# Editing a nanobody against Paenibacillus cytochrome c

Target, cytochrome c from Paenibacillus (possibly one domain): MTGIVLIIAAVLTGCGSSTPLDGPEDVMRIYRTSCLSCHGTELQGRVGEQTNLQQVGNRLSEEDIRTRIEQGGDIMPDFKSKLKPEEIEALAAWLADKH

Starting nanobody, numbered sequentially along the chain: DVQLVESGGGLVQPGGSLRLSCAYSGSISSILYIDWYRQAPGKERELVAGIIFKGPGYADSTNYADSVKGRFTISRDSAKNTVYLQMNSLKPEDTAVYYCNAVSLEDGKVYKYWGQGTQVTVSS

In silico complex, binder last:
Amino acid sequence: MTGIVLIIAAVLTGCGSSTPLDGPEDVMRIYRTSCLSCHGTELQGRVGEQTNLQQVGNRLSEEDIRTRIEQGGDIMPDFKSKLKPEEIEALAAWLADKH
Amino acid sequence: DVQLVESGGGLVQPGGSLRLSCAYSGSISSILYIDWYRQAPGKERELVAGIIFKGPGYADSTNYADSVKGRFTISRDSAKNTVYLQMNSLKPEDTAVYYCNAVSLEDGKVYKYWGQGTQVTVSS
């Protein structure tokens, strides 16, 4: 019984789903429904190197990440009208801690 | 739950073509995307191509590894619940076991499913 030991074990409500998705549940729900298809289950990126988020906090500030989520970019849609500002801020804060 | 069954592998000469099939069943409305991976002997499994399911009335999005762009095409026939990998202009370095992989979102949780793999051998 290894699981995420931390505790996996056993028991805690059984198996954790994915270790890389370690943010607040409300943020993780948004990530799974809106981001995961392009950025992956481990933040590794699925549509080119520019979609890798595993160390995004090393290259972009939280404000830069927030702006990118709001406004989108080349292949990334904008989310300003699809997510509330506080949701975008929470996503950016979570991603900014990825080093 | 999602079940995946690959087929279509075989032996082919350099320059030849094969079409792989990945038949999916079970909770198919929960599938977010299906990828093809391959693993050559002594190497790590690598992503070859992926297809993001967009739902009825929308075109699926596809992506490819650089090593196969222009030669491989991923597609889906939703009436047959099958994803295809058309492989053209095959090279010896394409020799590998090819796996399909599905990622689904079921009741707010992410699940990953793998098929059994199908062997592709490109050899004169």

All structures and binding effects described here are computed rather than measured.

## Candidate 1: Y33F + I52M

Binder Y33, in CDR1, rests against target S37 and R46, and I52, in CDR2, also meets S37. With Y33F + I52M, the binder is predicted to underperform the starting design, which remains the running best. No reliable pose emerges, and the lost hydroxyl cannot be separated from the longer side chain at 52.

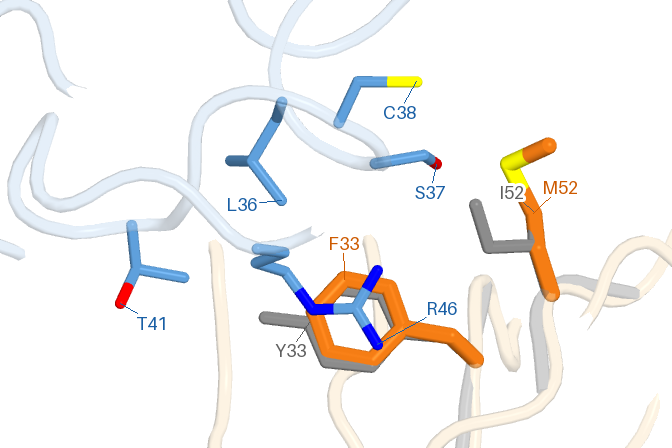
Y33F + I52M on the earlier pose near target S37 and R46, with old side chains gray, new ones orange and target residues blue. Here and below, any dashes link polar atoms that lie close in one sampled model; the description keeps to bonds found in a majority of the models.

## Candidate 2: Y33V + G108L

Binder Y33 contacts target S37 and R46, while G108, in CDR3, makes a backbone hydrogen bond to target R32. Variant Y33V + G108L is predicted to be affinity-lowering and is dropped. Its placement is uncertain, so either removing the ring or adding bulk at 108 could be responsible.

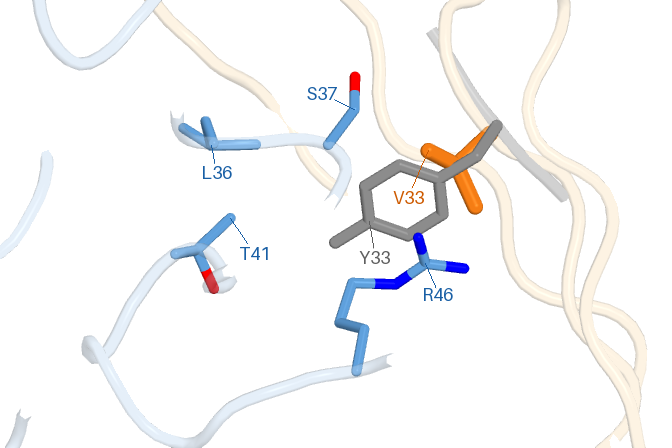
Y33V on the earlier pose, with target L36, S37, T41 and R46.

## Candidate 3: G108D

Binder G108 holds target R32 through its backbone alone. For the G108D variant, predicted affinity rises, and it becomes the running best.

The aspartate keeps the backbone bond, lies against target R29 and forms salt bridges with both R29 and R32. Pairing with two arginines on this helix probably outweighs repulsion from nearby target E25.

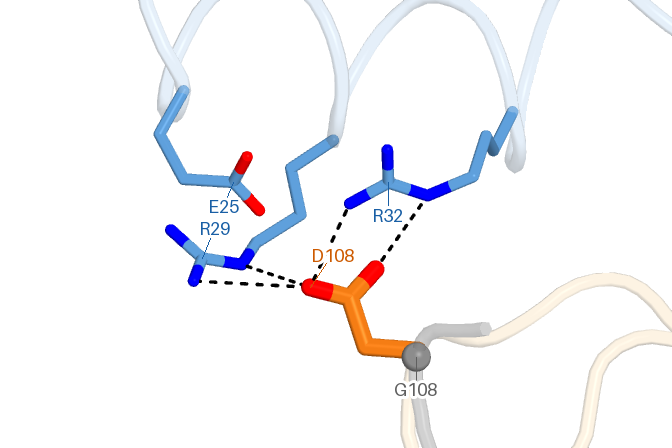
G108D with target E25, R29 and R32.

## Candidate 4: I52Y + V110Y

Binder I52 now touches target S37 and C38, and V110, in CDR3, leans on target R32. With I52Y + V110Y, the binder is predicted to underperform the running best by a wide margin. No dependable pose is found. Two aromatic rings may crowd sites that held compact side chains.

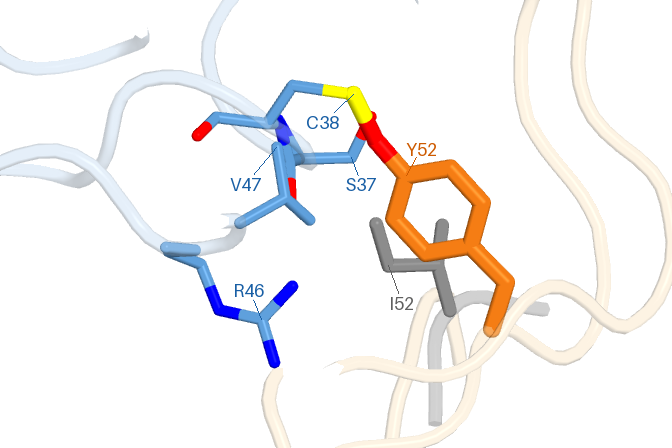
I52Y with target S37, C38, R46 and V47.

## Candidate 5: I52Y + L105D

Binder I52 sits against target S37 and C38, and L105, in CDR3, against target R32 and T33. Variant I52Y + L105D is predicted to be strongly affinity-lowering. The complex is unresolved. Aspartate might seem suited to R32, but it gives up leucine's nonpolar surface, and the accompanying tyrosine could equally explain the loss.

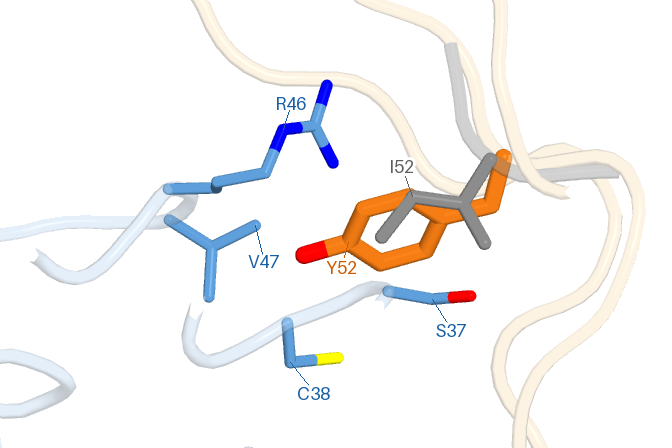
I52Y on the earlier pose, with target S37, C38, R46 and V47.

## Candidate 6: V103F

Binder V103, in CDR3, only grazes target L36 and T41. For the V103F variant, predicted affinity falls sharply. This edit alone leaves the binder without a credible pose, suggesting that the space around valine cannot take a phenyl ring.

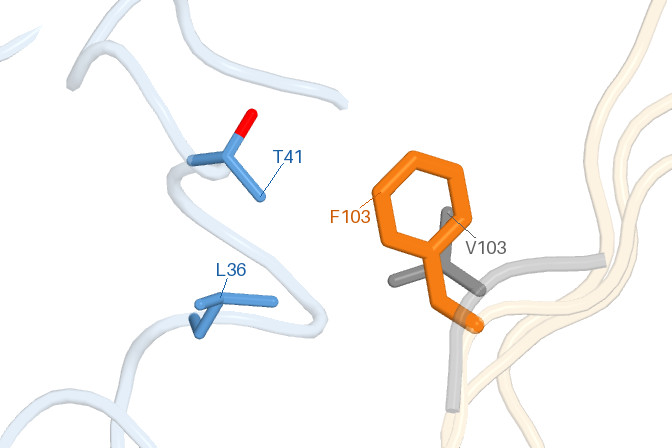
V103F with target L36 and T41.

## Candidate 7: I52K + V110L

Binder I52 contacts target S37 and C38, and V110 contacts target R32. With I52K + V110L, the binder is predicted to fall far short of the running best. Its position cannot be established. Lysine would bring positive charge near target R46, a plausible penalty, though the leucine may also contribute.

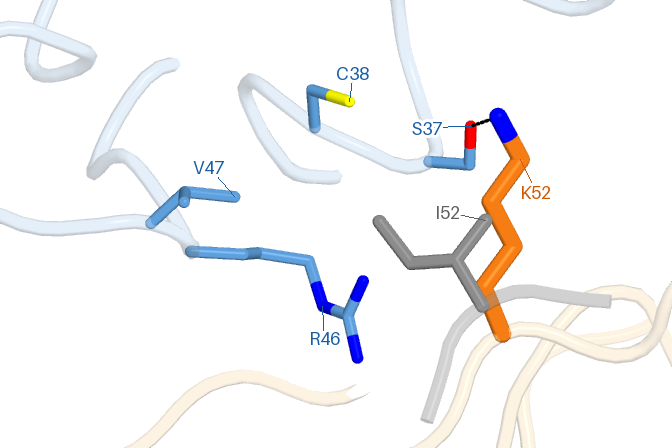
I52K with target S37, C38, R46 and V47.

## Candidate 8: Y33L + D35Y

Two CDR1 residues share target R46: Y33 lies against it and S37, while D35 forms a salt bridge with it. Variant Y33L + D35Y is predicted to be strongly affinity-lowering. No trustworthy pose results. Stripping the arginine of both its aromatic neighbor and its countercharge is a likely cause.

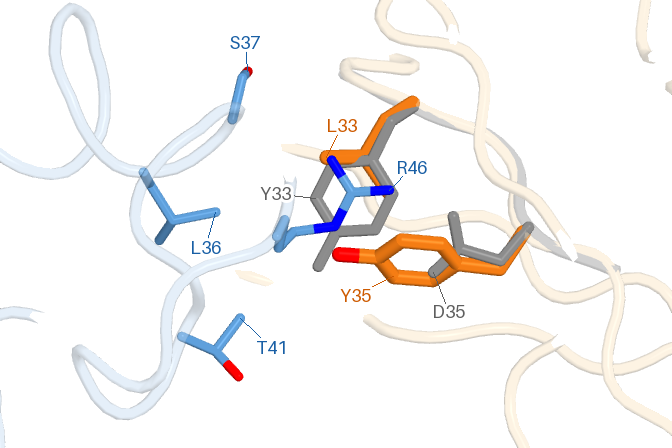
Y33L + D35Y on the earlier pose, with target L36, S37, T41 and R46.

## Candidate 9: D108S + V110I

Binder D108 bridges target R29 and R32, and V110 rests on R32. For the D108S + V110I variant, predicted affinity falls, so the running best stands.

Serine keeps only the backbone bond to R32, while isoleucine reaches target R32, L36 and T41. The wider packing apparently fails to repay the lost salt bridges, consistent with candidate 3.

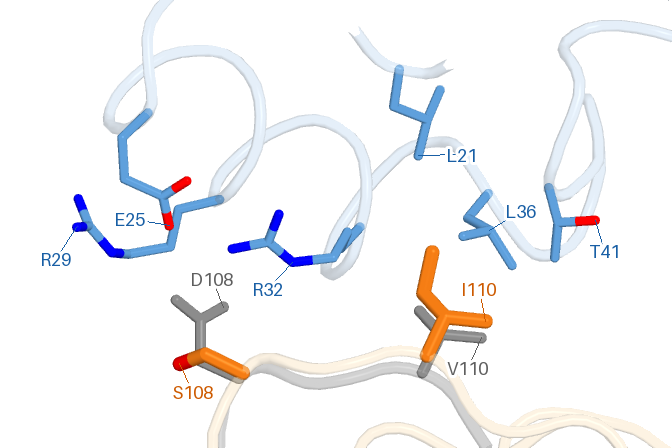
D108S + V110I with target E25, R29, R32, L36 and T41.

## Candidate 10: Y33E

Binder Y33 lies across target S37 and R46. With Y33E, the binder is predicted to underperform the running best severely, and no convincing pose remains.

A nearby arginine does not guarantee that an acid will help. Every replacement of Y33 so far accompanies a loss, and this single edit suggests that tyrosine's packing matters more than added charge.

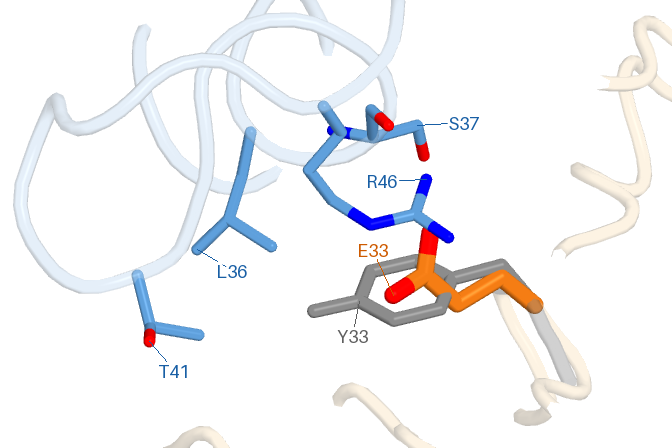
Y33E on the earlier pose, with target L36, S37, T41 and R46.

## Candidate 11: I52T + K112E

Binder I52 meets target S37 and C38. K112, in CDR3, contacts target T41 and forms a salt bridge with target E42. Variant I52T + K112E is predicted to be affinity-enhancing and becomes the running best.

T52 makes a hydrogen bond to target R46, while E112 loses the salt bridge and merely brushes T41. Binder framework residue L47 now meets R46, and V103 settles against T41. Threonine's small polar side chain may suit the arginine, but the gain belongs to the pair of edits.

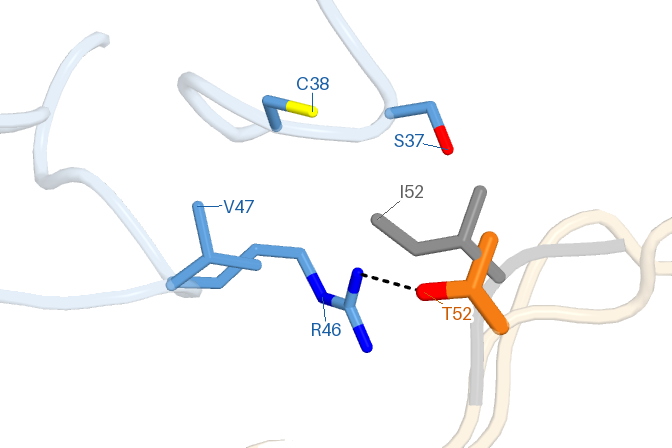
I52T with target S37, C38, R46 and V47.

## Candidate 12: I51F + L105T

Binder I51, in CDR2, lightly touches target R46, and L105 covers target R32 and T33. For the I51F + L105T variant, predicted affinity falls, and neither edit is kept.

F51 remains marginal to R46, and T105 only skims R32. The pose shifts, moving binder D108 away from target E25 and breaking its salt bridge with R32. Leucine may help hold CDR3 against the helix, although F51 could also drive the shift.

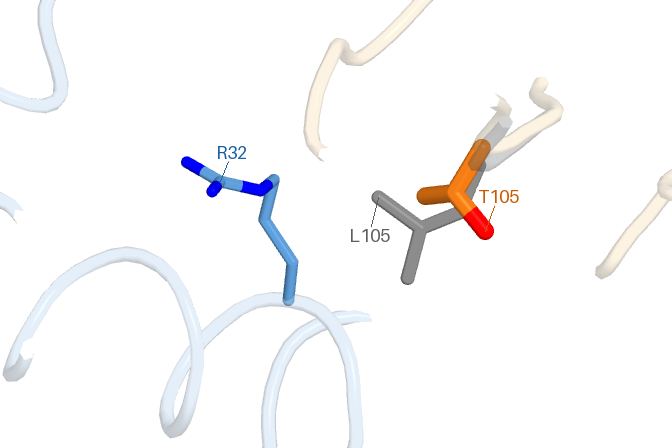
L105T with target R32, the old binder overlaid on the new pose.

## Candidate 13: T52I + E112D

Binder T52 hydrogen-bonds to target R46, and E112 makes slight contact with target T41. With T52I + E112D, the binder is predicted to trail the running best by a large margin.

I52 returns to target S37 without the hydrogen bond, and the shorter D112 has no lasting target contact. The missing bond is a plausible cause, but both edits may contribute.

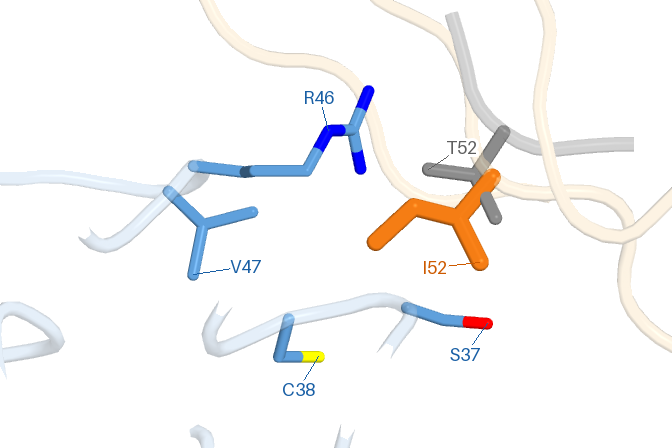
T52I with target S37, C38, R46 and V47.

## Candidate 14: E106R + Y113W

Binder E106 and Y113 are both in CDR3, and neither consistently touches the target. Variant E106R + Y113W is predicted to be affinity-enhancing and is carried forward as the running best.

Neither new residue makes a steady contact, so the contacts do not explain the gain. An indirect effect on the loop's shape is possible.

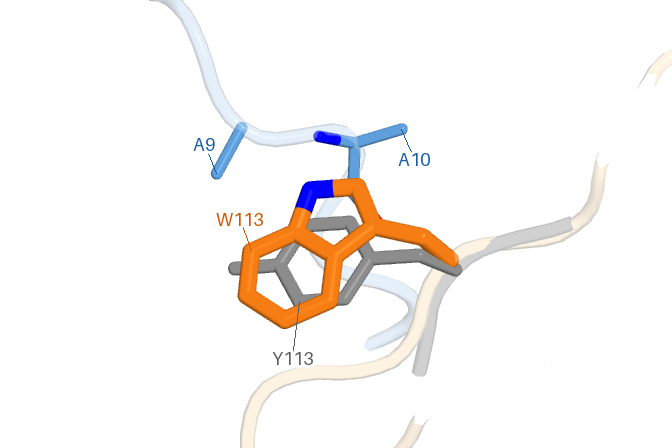
Y113W with target A9 and A10, the old binder overlaid on the new pose.

## Candidate 15: V103S

Binder V103 sits against target T41. For the V103S variant, predicted affinity falls steeply.

Serine hardly reaches T41, and a new contact between that residue and binder V110 does not compensate. Since phenylalanine also fares badly here, the site seems to need a nonpolar side chain of about valine's size.

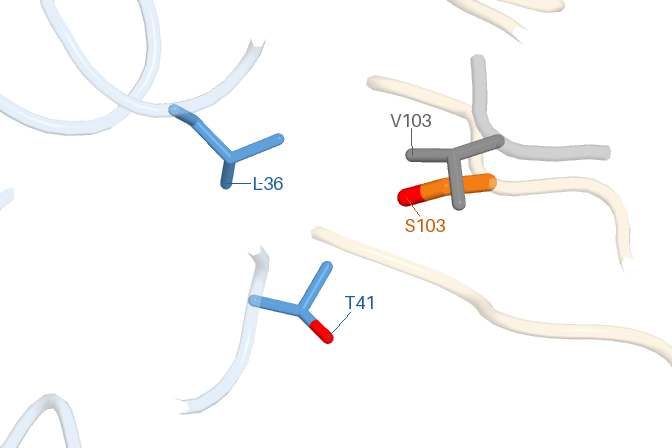
V103S with target L36 and T41.

## Candidate 16: E112I

Binder E112 has only a glancing contact with target T41. With E112I, the binder is predicted to underperform the running best, so glutamate stays.

Isoleucine lies more fully against T41, so packing does not account for the loss. Glutamate's charge or polarity may matter in a way the contacts do not show.

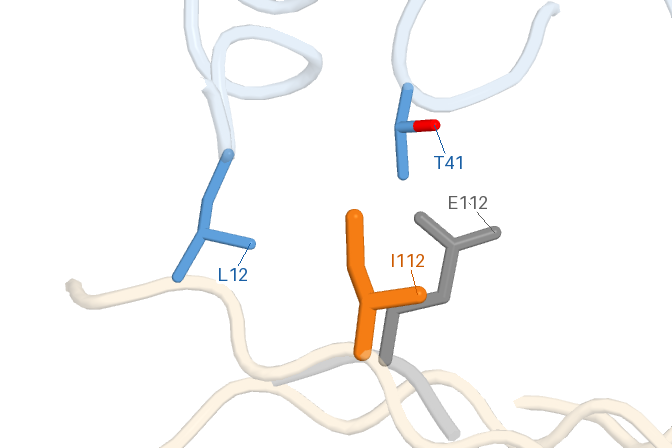
E112I with target L12 and T41.

## Candidate 17: T52I + W113Y

Binder T52 hydrogen-bonds to target R46, while W113 has no persistent target contact. Variant T52I + W113Y is predicted to be affinity-lowering and is set aside.

Isoleucine again trades the bond for contact with target S37, and Y113 stays off the interface. Both T52I reversions accompany losses, which supports threonine, though neither isolates it.

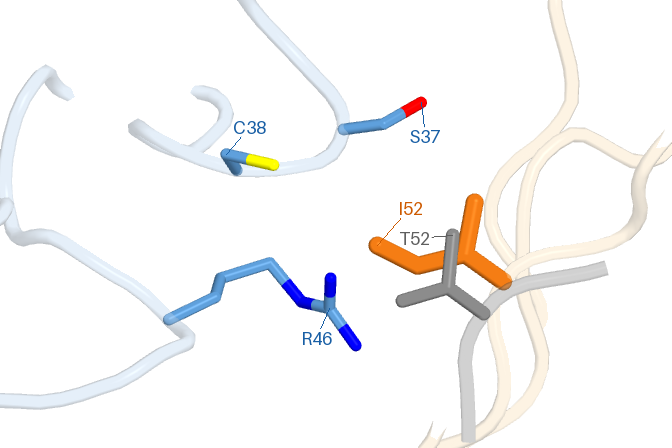
T52I with target S37, C38 and R46.

## The resulting design

Candidate 14 is the best overall, carrying I52T, E106R, G108D, K112E and Y113W. It is predicted to bind far better than the starting nanobody, and its interface is modelled with confidence.

Final sequence: DVQLVESGGGLVQPGGSLRLSCAYSGSISSILYIDWYRQAPGKERELVAGITFKGPGYADSTNYADSVKGRFTISRDSAKNTVYLQMNSLKPEDTAVYYCNAVSLRDDKVYEWWGQGTQVTVSS

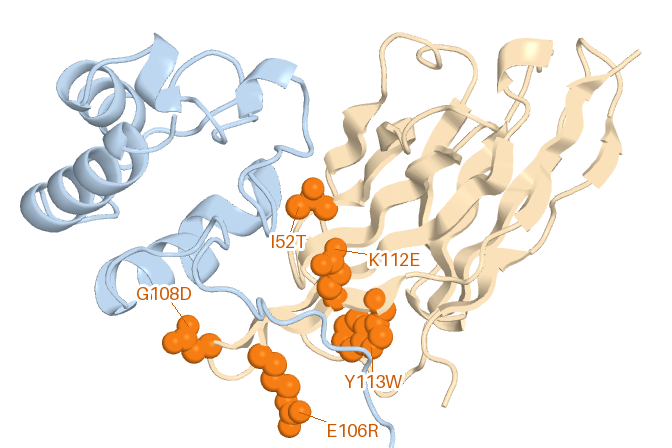
The final complex, with the target pale blue, the binder pale orange and the changed side chains as orange spheres.

## What this target wants from a binder

At the target's R29 and R32, the predictions favor an acid at binder position 108, supported by nonpolar L105 against R32 and T33, and V110 against R32 and L36.

Around the target's loop residue R46, they favor tyrosine at binder 33, aspartate at 35 for the salt bridge, and probably a small hydrogen-bonding residue such as threonine at 52. Framework residues complete this patch: binder L47 contacts R46, and N63 bonds to its backbone and touches target V47.

Beside target T41, the predictions favor valine at binder 103 and glutamate over isoleucine at 112. Binder R106 and W113 are favored as a pair, for reasons that remain unclear.

The predictions argue against an acid at binder 33 and against either an aromatic ring or a small polar residue at 103. On the weaker evidence of paired edits, they also disfavor large or positive side chains at 52, polar replacements at 105, and removing the acids at 35 and 108.